Q: The target is an acyl carrier protein from Micromonospora: MSSRLVRLVADVLALPVDQVDAQTGPATTAAWVSLRHLQIVAAVEDTYGIAITPREIRAVRSVADLRELLARRGIEE

The starting binder is a nanobody: QLQLVESGGGLVQAGGSMRLSCAASRNFFIYEVGWHRQAPGKQRELVAKIYRGRTDYADSVKGRFTISRDNTKNTVYLQMNSLKVEDTAVYYCAADNLYSGQDYWGQGTQVTVSS

Predicted complex (target, then binder):
């Protein structure tokens, strides 16, 4: 079953949830353009109550990287 | 915290038009935003809502009211045309993060429609 993070990313990208997985990222997903990248980050910050640094924003290459950001902060996705 | 500030309310003649604005203190792209109203002696009711481009309206306002969103200004609007005395109410803006369950409400703006 899809996690909250996967559902959030799918929503921002306007994709069916079954098309988003841990490897989904800007390099593998046409919908994940620069504007959507920033929207995903903002939605994650808002939903999970965290701040993501500019360096972290630039380093996100997949949903798995977002998972890791949350995990490092002790947050379940 | 997300803060919402409504503006644009006031006194208007029946048949007239008015535009309400709901300005958010930060980006609220992922929020479903709704306008609600409460007339004296009545329960608060949803008037219109918008999520990303999808809109929905109460039957009593369909064809007269239009909700819209400008994410670059962090603002949601309610354009109210063909106003009726029955539209008199305090109008509230509410934003709901569908993934966190958090919601936020403005303090309301009075709309008074006179005959």
């Amino acid at each position: 079953m899809s996690s909250r993070l996967v559902r959030l990313v799918a929503d921002v990208l306007a994709l069916p949830v079954d098309q988003v997985d841990a490897q989904t990222g800007p390099a593998t997903t046409a919908a994940w353009v620069s504007l959507r990248h920033l929207q995903i980050v903002a939605a994650v910050e808002d939903t999970y109550g965290i701040a993501i640094t500019p360096r972290e924003i630039r380093a996100v290459r997949s949903v798995a990287d977002l998972r890791e950001l949350l995990a490092r902060r002790g947050i379940e996705e | 915290q997300l803060q919402l500030v409504e503006s644009g309310g006031g006194l208007v003649q029946a048949g007239g038009s008015m535009r309400l604005s709901c300005a958010a203190s930060r980006n609220f792209f992922i929020y479903e935003v709704g306008w609600h109203r409460q007339a004296p002696g009545k329960q608060r009711e949803l008037v219109a809502k918008i999520y990303r481009g999808r809109t929905d309206y109460a039957d009593s306002v369909k064809g007269r009211f239009t909700i819209s969103r400008d994410n670059t200004k962090n603002t949601v609007y309610l354009q109210m045309n063909s106003l009726k005395v029955e539209d008199t109410a305090v109008y509230y803006c509410a934003a709901d993060n569908l993934y966190s369950g958090q919601d936020y409400w403005g303090q309301g703006t009075q709309v008074t429609v006179s005959s």

How does it sit on the target?

A: The structures and outcomes here all come from computational prediction, with no binding measured. Numbering runs sequentially along each chain, without an antibody scheme.

The nanobody covers a largely helical surface. In its CDR1 loop, Phe29 rests against the target's Val12 and Gln39, and Ile30 against the target's Leu8 and Ala43, while Arg26 and Tyr31 engage target Asp46. Tyr51 and Arg52 of CDR2 meet target Asp11. In CDR3, Asn97 and Ser100 contact target Thr47, and Tyr99 lies along the target's Arg4, Arg7, Leu8 and Asp11.

Q: With the mutation leucine 98 to lysine, would the binder hold the target more firmly?

A: Yes, more firmly, by prediction. Leu98 in CDR3 has no stable contact, whereas lysine just grazes target Asp11. A positive charge near that carboxylate plausibly helps. This variant becomes the current lead.

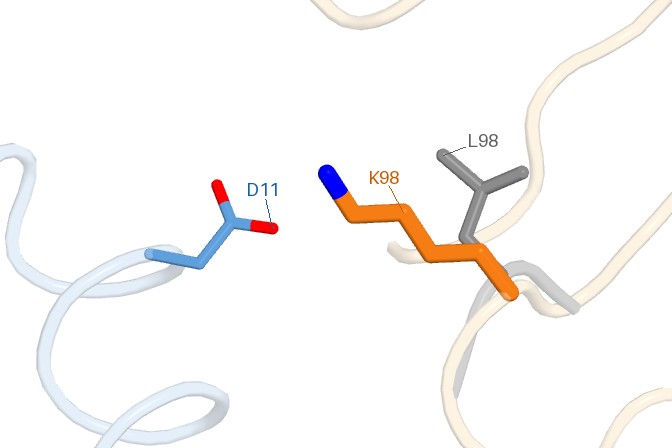
Leucine 98 to lysine near target Asp11, with the old side chain gray, the new one orange and target residues blue. The close-ups each come from a single predicted structure, whose polar contacts are dashed; the description keeps to bonds found in a majority of the models.

Q: Is the variant with isoleucine 30 to leucine and arginine 52 to lysine a weaker or stronger partner?

A: Much weaker, the prediction suggests. Leu30 adds target Val12 to its contacts. Lys52 keeps the salt bridge and backbone hydrogen bond to target Asp11, but loses arginine's bond to the Val12 backbone. Either mutation could be responsible, and neither is kept.

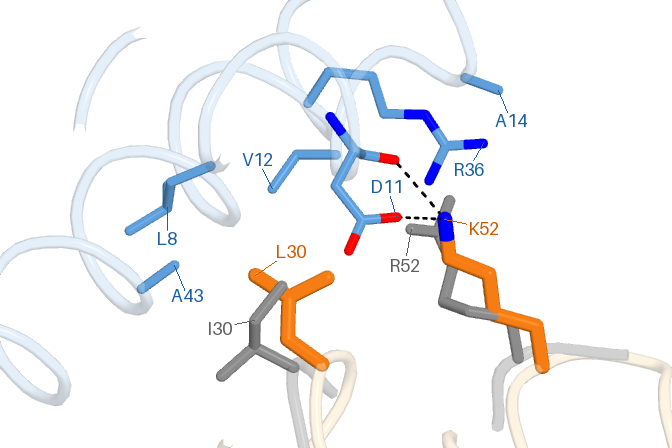
Isoleucine 30 to leucine and arginine 52 to lysine, with target Leu8, Asp11, Val12 and Ala43.

Q: Is phenylalanine 29 to isoleucine, together with tyrosine 51 to asparagine, a downgrade from the current lead?

A: No, a predicted upgrade, and both are carried forward. Ile29 still sits against target Val12 and Gln39, while Asn51 gives up tyrosine's contacts with target Asp11. The binder's Lys98 now forms a salt bridge with Asp11, and its Tyr104 touches and hydrogen bonds to target Asp46. Smaller side chains may let the loops settle differently, though neither mutation can be credited alone.

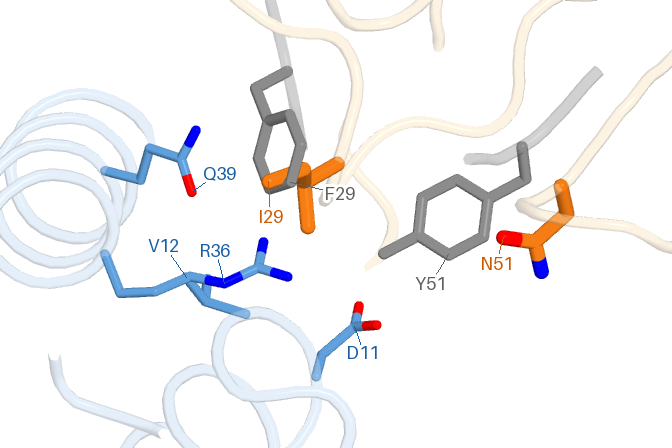
Phenylalanine 29 to isoleucine and tyrosine 51 to asparagine, with target Asp11, Val12, Arg36 and Gln39.

Q: Does isoleucine 30 to lysine weaken or strengthen the grip?

A: It greatly weakens the predicted grip. In the current lead, Ile30 nestles against target Ala43; with lysine, no reliable binding arrangement emerges. A charged group is probably costly to bury on this nonpolar patch.

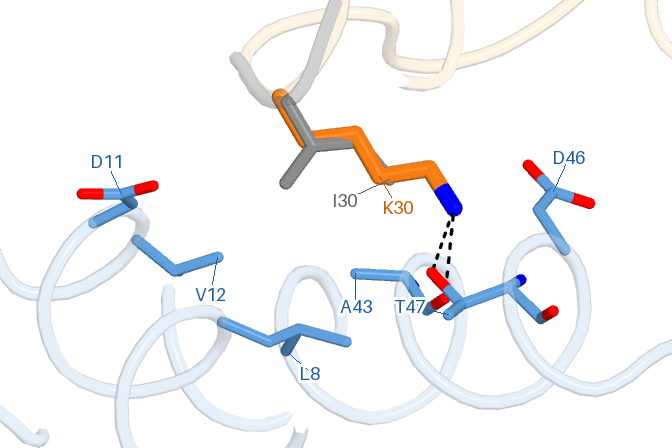
Isoleucine 30 to lysine among target Leu8, Val12, Ala43 and Asp46.

Q: Would isoleucine 30 to valine tighten or loosen the hold?

A: Loosen it sharply, as modelled. Valine still reaches target Ala43, but binder Ile29 loses target Val12 and binder Tyr104 loses target Asp46. Valine is only one carbon smaller, so the fit seems to need size as well as hydrophobicity.

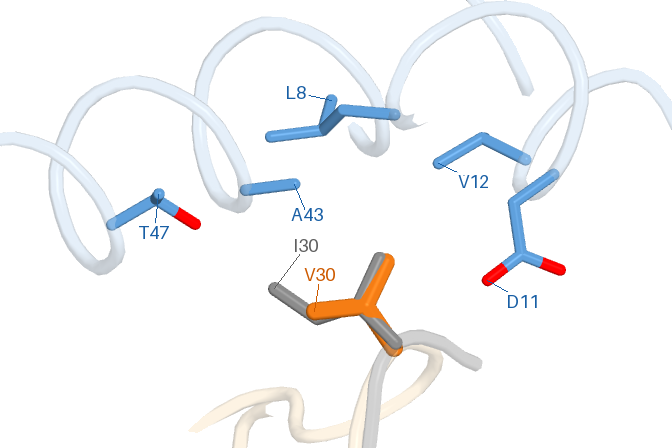
Isoleucine 30 to valine, with target Leu8, Val12 and Ala43.

Q: Would the binder hold on more firmly with isoleucine 30 to threonine?

A: No, it is expected to hold far less firmly, and its placement becomes uncertain. Threonine is branched like isoleucine, but smaller and polar, which likely makes it a poor match for the methyl group of target Ala43.

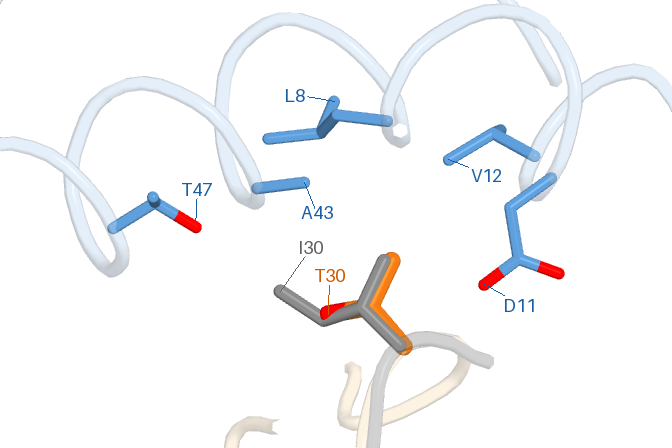
Isoleucine 30 to threonine, with target Leu8, Val12 and Ala43.

Q: Does isoleucine 30 to valine plus tyrosine 104 to proline make a weaker or stronger partner?

A: A much weaker one, by prediction. Val30 stays against target Ala43, but Pro104 in CDR3 supplies neither the packing nor the hydrogen bond that tyrosine offers target Asp46. Valine alone is already very damaging, so proline's share is unclear.

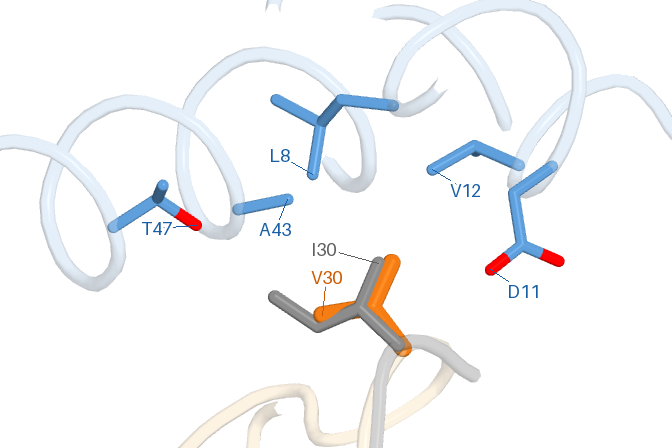
Isoleucine 30 to valine, with target Leu8, Val12, Ala43 and Thr47.

Q: Should isoleucine 29 to leucine with glycine 101 to aspartate count as a downgrade?

A: Yes, a computed downgrade. Leu29 keeps target Val12 but loses Gln39, and position 101 in CDR3 has no lasting contact either way. The lost packing may matter, as may replacing a flexible glycine with an acid.

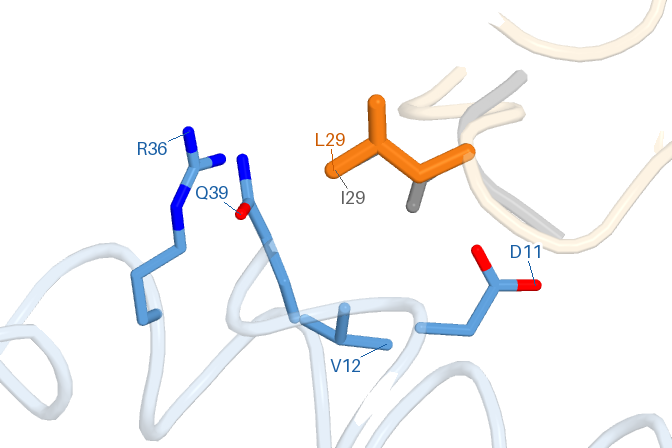
Isoleucine 29 to leucine near target Val12 and Gln39.

Q: Do isoleucine 29 to phenylalanine and isoleucine 30 to leucine together weaken or strengthen binding?

A: They weaken predicted binding severely. Phe29 keeps the same partners, and Leu30 touches target Leu8, Asp11 and Val12 as well as Ala43. Yet binder Lys98 loses its salt bridge, and binder Tyr104 leaves target Asp46. The new shapes may gain local contact at the expense of the wider fit.

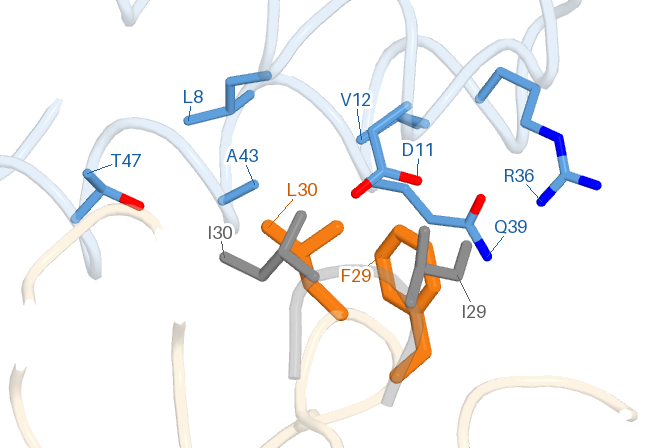
Isoleucine 29 to phenylalanine and isoleucine 30 to leucine, with target Leu8, Val12, Gln39 and Ala43.

Q: Would tyrosine 99 to glutamate tighten or loosen the grip?

A: Loosen it drastically, the prediction says. Tyr99 spans target Arg4, Arg7, Leu8 and Asp11 and hydrogen bonds to Asp11, while the glutamate variant has no dependable modelled position. Removing the ring and bringing an acid toward Asp11 probably both hurt.

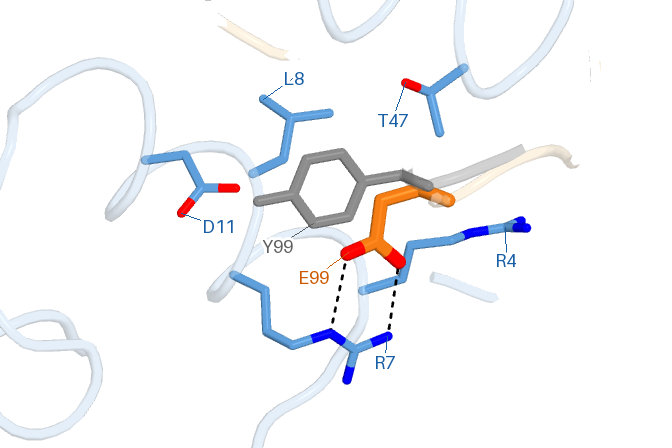
Tyrosine 99 to glutamate, with target Arg4, Arg7, Leu8 and Asp11.

Q: With isoleucine 29 to tyrosine, would the hold be firmer?

A: No, the computed hold is far less firm. Tyr29 still meets target Val12 and Gln39, but binder Tyr104 loses its contacts with target Asp46. The bulky ring may shift how the binder sits.

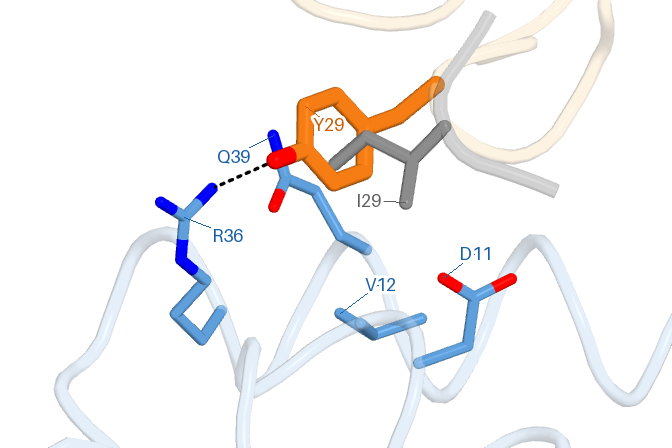
Isoleucine 29 to tyrosine near target Val12 and Gln39.

Q: Is the arginine 52 to tryptophan variant a weaker or stronger partner?

A: Weaker, it appears from the prediction. Arg52 forms a salt bridge with target Asp11 and hydrogen bonds to its backbone. The uncharged tryptophan finds no stable contact to replace these, which likely explains the decline.

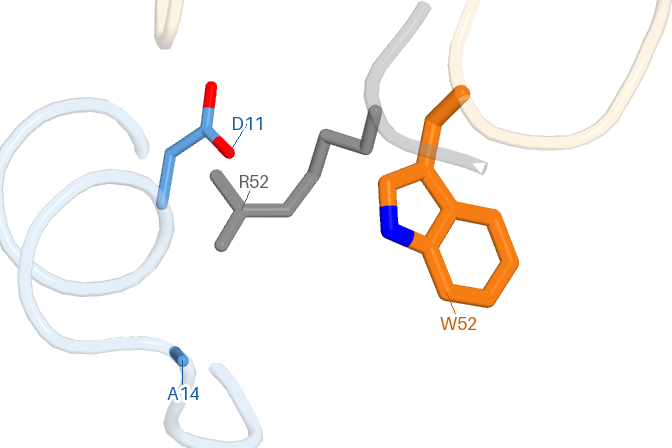
Arginine 52 to tryptophan, with target Asp11 and Ala14.

Q: Is asparagine 51 to tyrosine with aspartate 56 to asparagine a step down from the current lead?

A: Yes, a large predicted step down. Tyr51 regains its hydrogen bond to target Asp11, but binder Lys98 loses its salt bridge there and binder Arg52 its bond to the backbone. Position 56 in CDR2 has no steady contact before or after. Tyrosine may crowd the other partners of Asp11, although this pair does not isolate it.

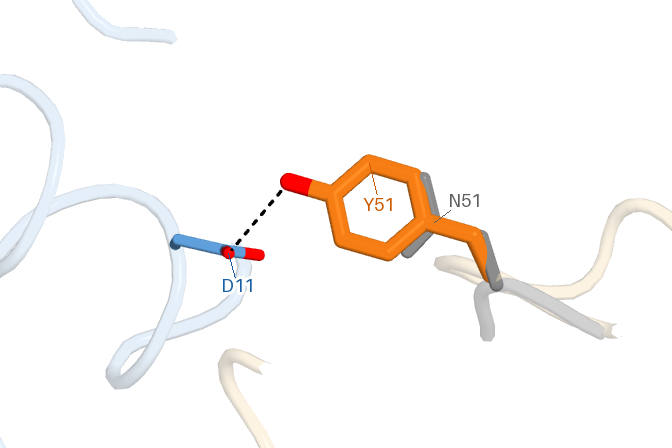
Asparagine 51 to tyrosine beside target Asp11.

Q: Does tyrosine 99 to leucine weaken or strengthen the grip?

A: It weakens the modelled grip greatly. Leu99 keeps the backbone hydrogen bond to target Arg4 and still touches Arg4 and Leu8, but loses Arg7 and Asp11. The binder's Arg52 and Lys98 also lose bonds to Asp11. Hydrophobicity alone apparently cannot replace tyrosine's broad ring and hydroxyl.

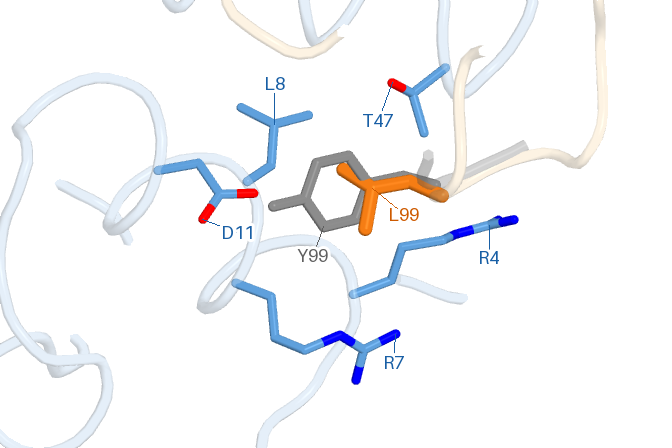
Tyrosine 99 to leucine, with target Arg4, Arg7, Leu8 and Asp11.

Q: Would glycine 53 to glutamate tighten or loosen the hold?

A: Likely neither, by prediction, so the current lead stays. This CDR2 position has no lasting target contact with either residue. Binder Arg26 loses its salt bridge to target Asp46, at no evident cost.

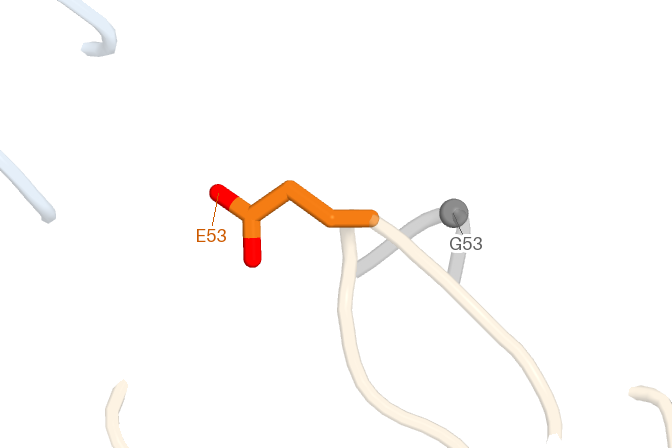
Glycine 53 to glutamate, with no target residue near enough to draw.

Q: Would the binder hold more firmly with lysine 98 to aspartate?

A: No, less firmly, as computed. The salt bridge with target Asp11 gives way to two neighboring negative charges, which presumably repel. This fits the earlier gain from placing lysine here.

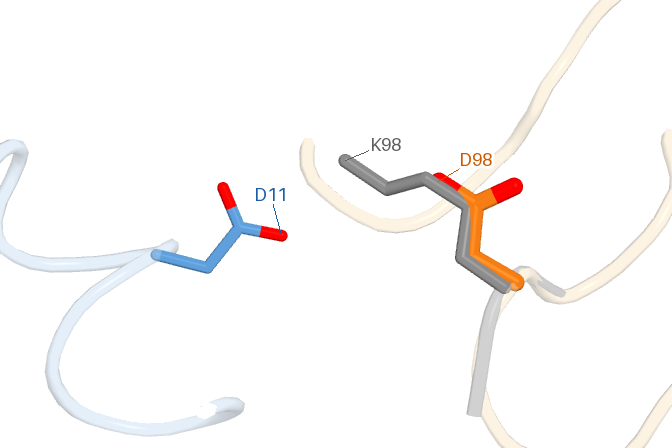
Lysine 98 to aspartate beside target Asp11.

Q: Does arginine 26 to glycine make a weaker or stronger partner?

A: A stronger one, the prediction indicates, and it becomes the current lead. Arg26 lies against target Asp46 and forms a salt bridge with it, while glycine makes no stable contact. The contacts do not explain the gain; added freedom in the CDR1 backbone is one possibility.

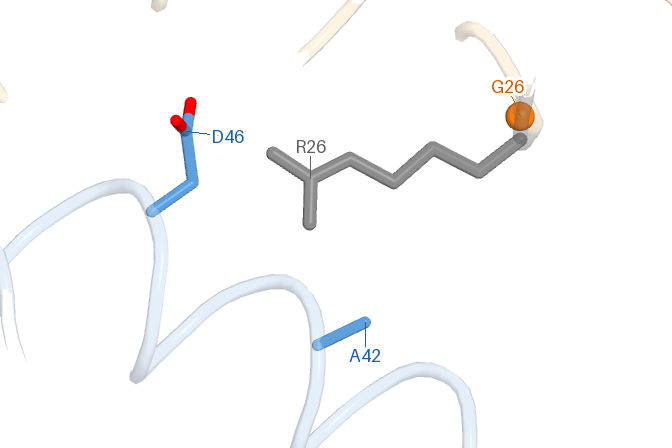
Arginine 26 to glycine, with target Ala42 and Asp46.

Q: Would asparagine 27 to lysine with isoleucine 29 to threonine tighten or loosen the grip?

A: Loosen it a great deal, by prediction. Lys27 settles against target Gln39, which asparagine only brushes, but Thr29 trades target Val12 and Gln39 for Asp11. Lost nonpolar packing is a plausible cause, though the two mutations cannot be separated.

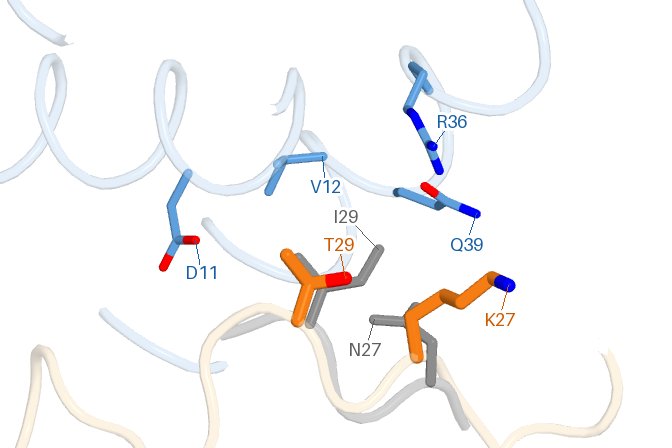
Asparagine 27 to lysine and isoleucine 29 to threonine, with target Asp11, Val12, Arg36 and Gln39.

Q: Which variant ranks highest overall?

A: The one combining arginine 26 to glycine, phenylalanine 29 to isoleucine, tyrosine 51 to asparagine and leucine 98 to lysine. It is predicted to bind far better than the start, with a confidently modelled interface.

Its sequence is: QLQLVESGGGLVQAGGSMRLSCAASGNFIIYEVGWHRQAPGKQRELVAKINRGRTDYADSVKGRFTISRDNTKNTVYLQMNSLKVEDTAVYYCAADNKYSGQDYWGQGTQVTVSS

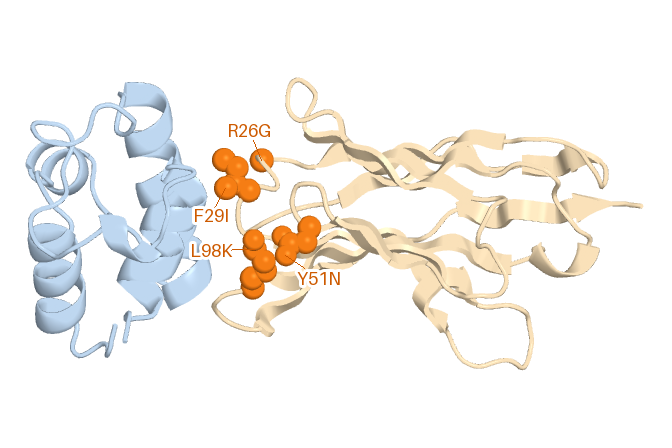
The whole final complex, with the target pale blue, the binder pale orange and side chains that differ from the start as orange spheres.

Q: What does this target want from a binder?

A: The predictions favor closely fitted nonpolar packing between two acidic anchors. Around target Asp11, they favor positive charges at binder positions 52 and 98, with Tyr99 laid along the helix. At the other anchor, the binder's Tyr31, Asn97 and Tyr104 hydrogen bond to target Asp46, while its Asn97 and Ser100 meet target Thr47. In between, isoleucine is preferred at binder position 29, against target Val12 and Gln39, and at 30, against target Ala43. Glycine is favored over arginine at binder position 26 and, less certainly, asparagine over tyrosine at 51.

On the binder, the predictions disfavor a smaller, polar or charged residue at 30, tyrosine at 29, tryptophan at 52, an acid at 98 and loss of the tyrosine at 99. They also caution against adding local contacts at the expense of the bonds to the target's two aspartates.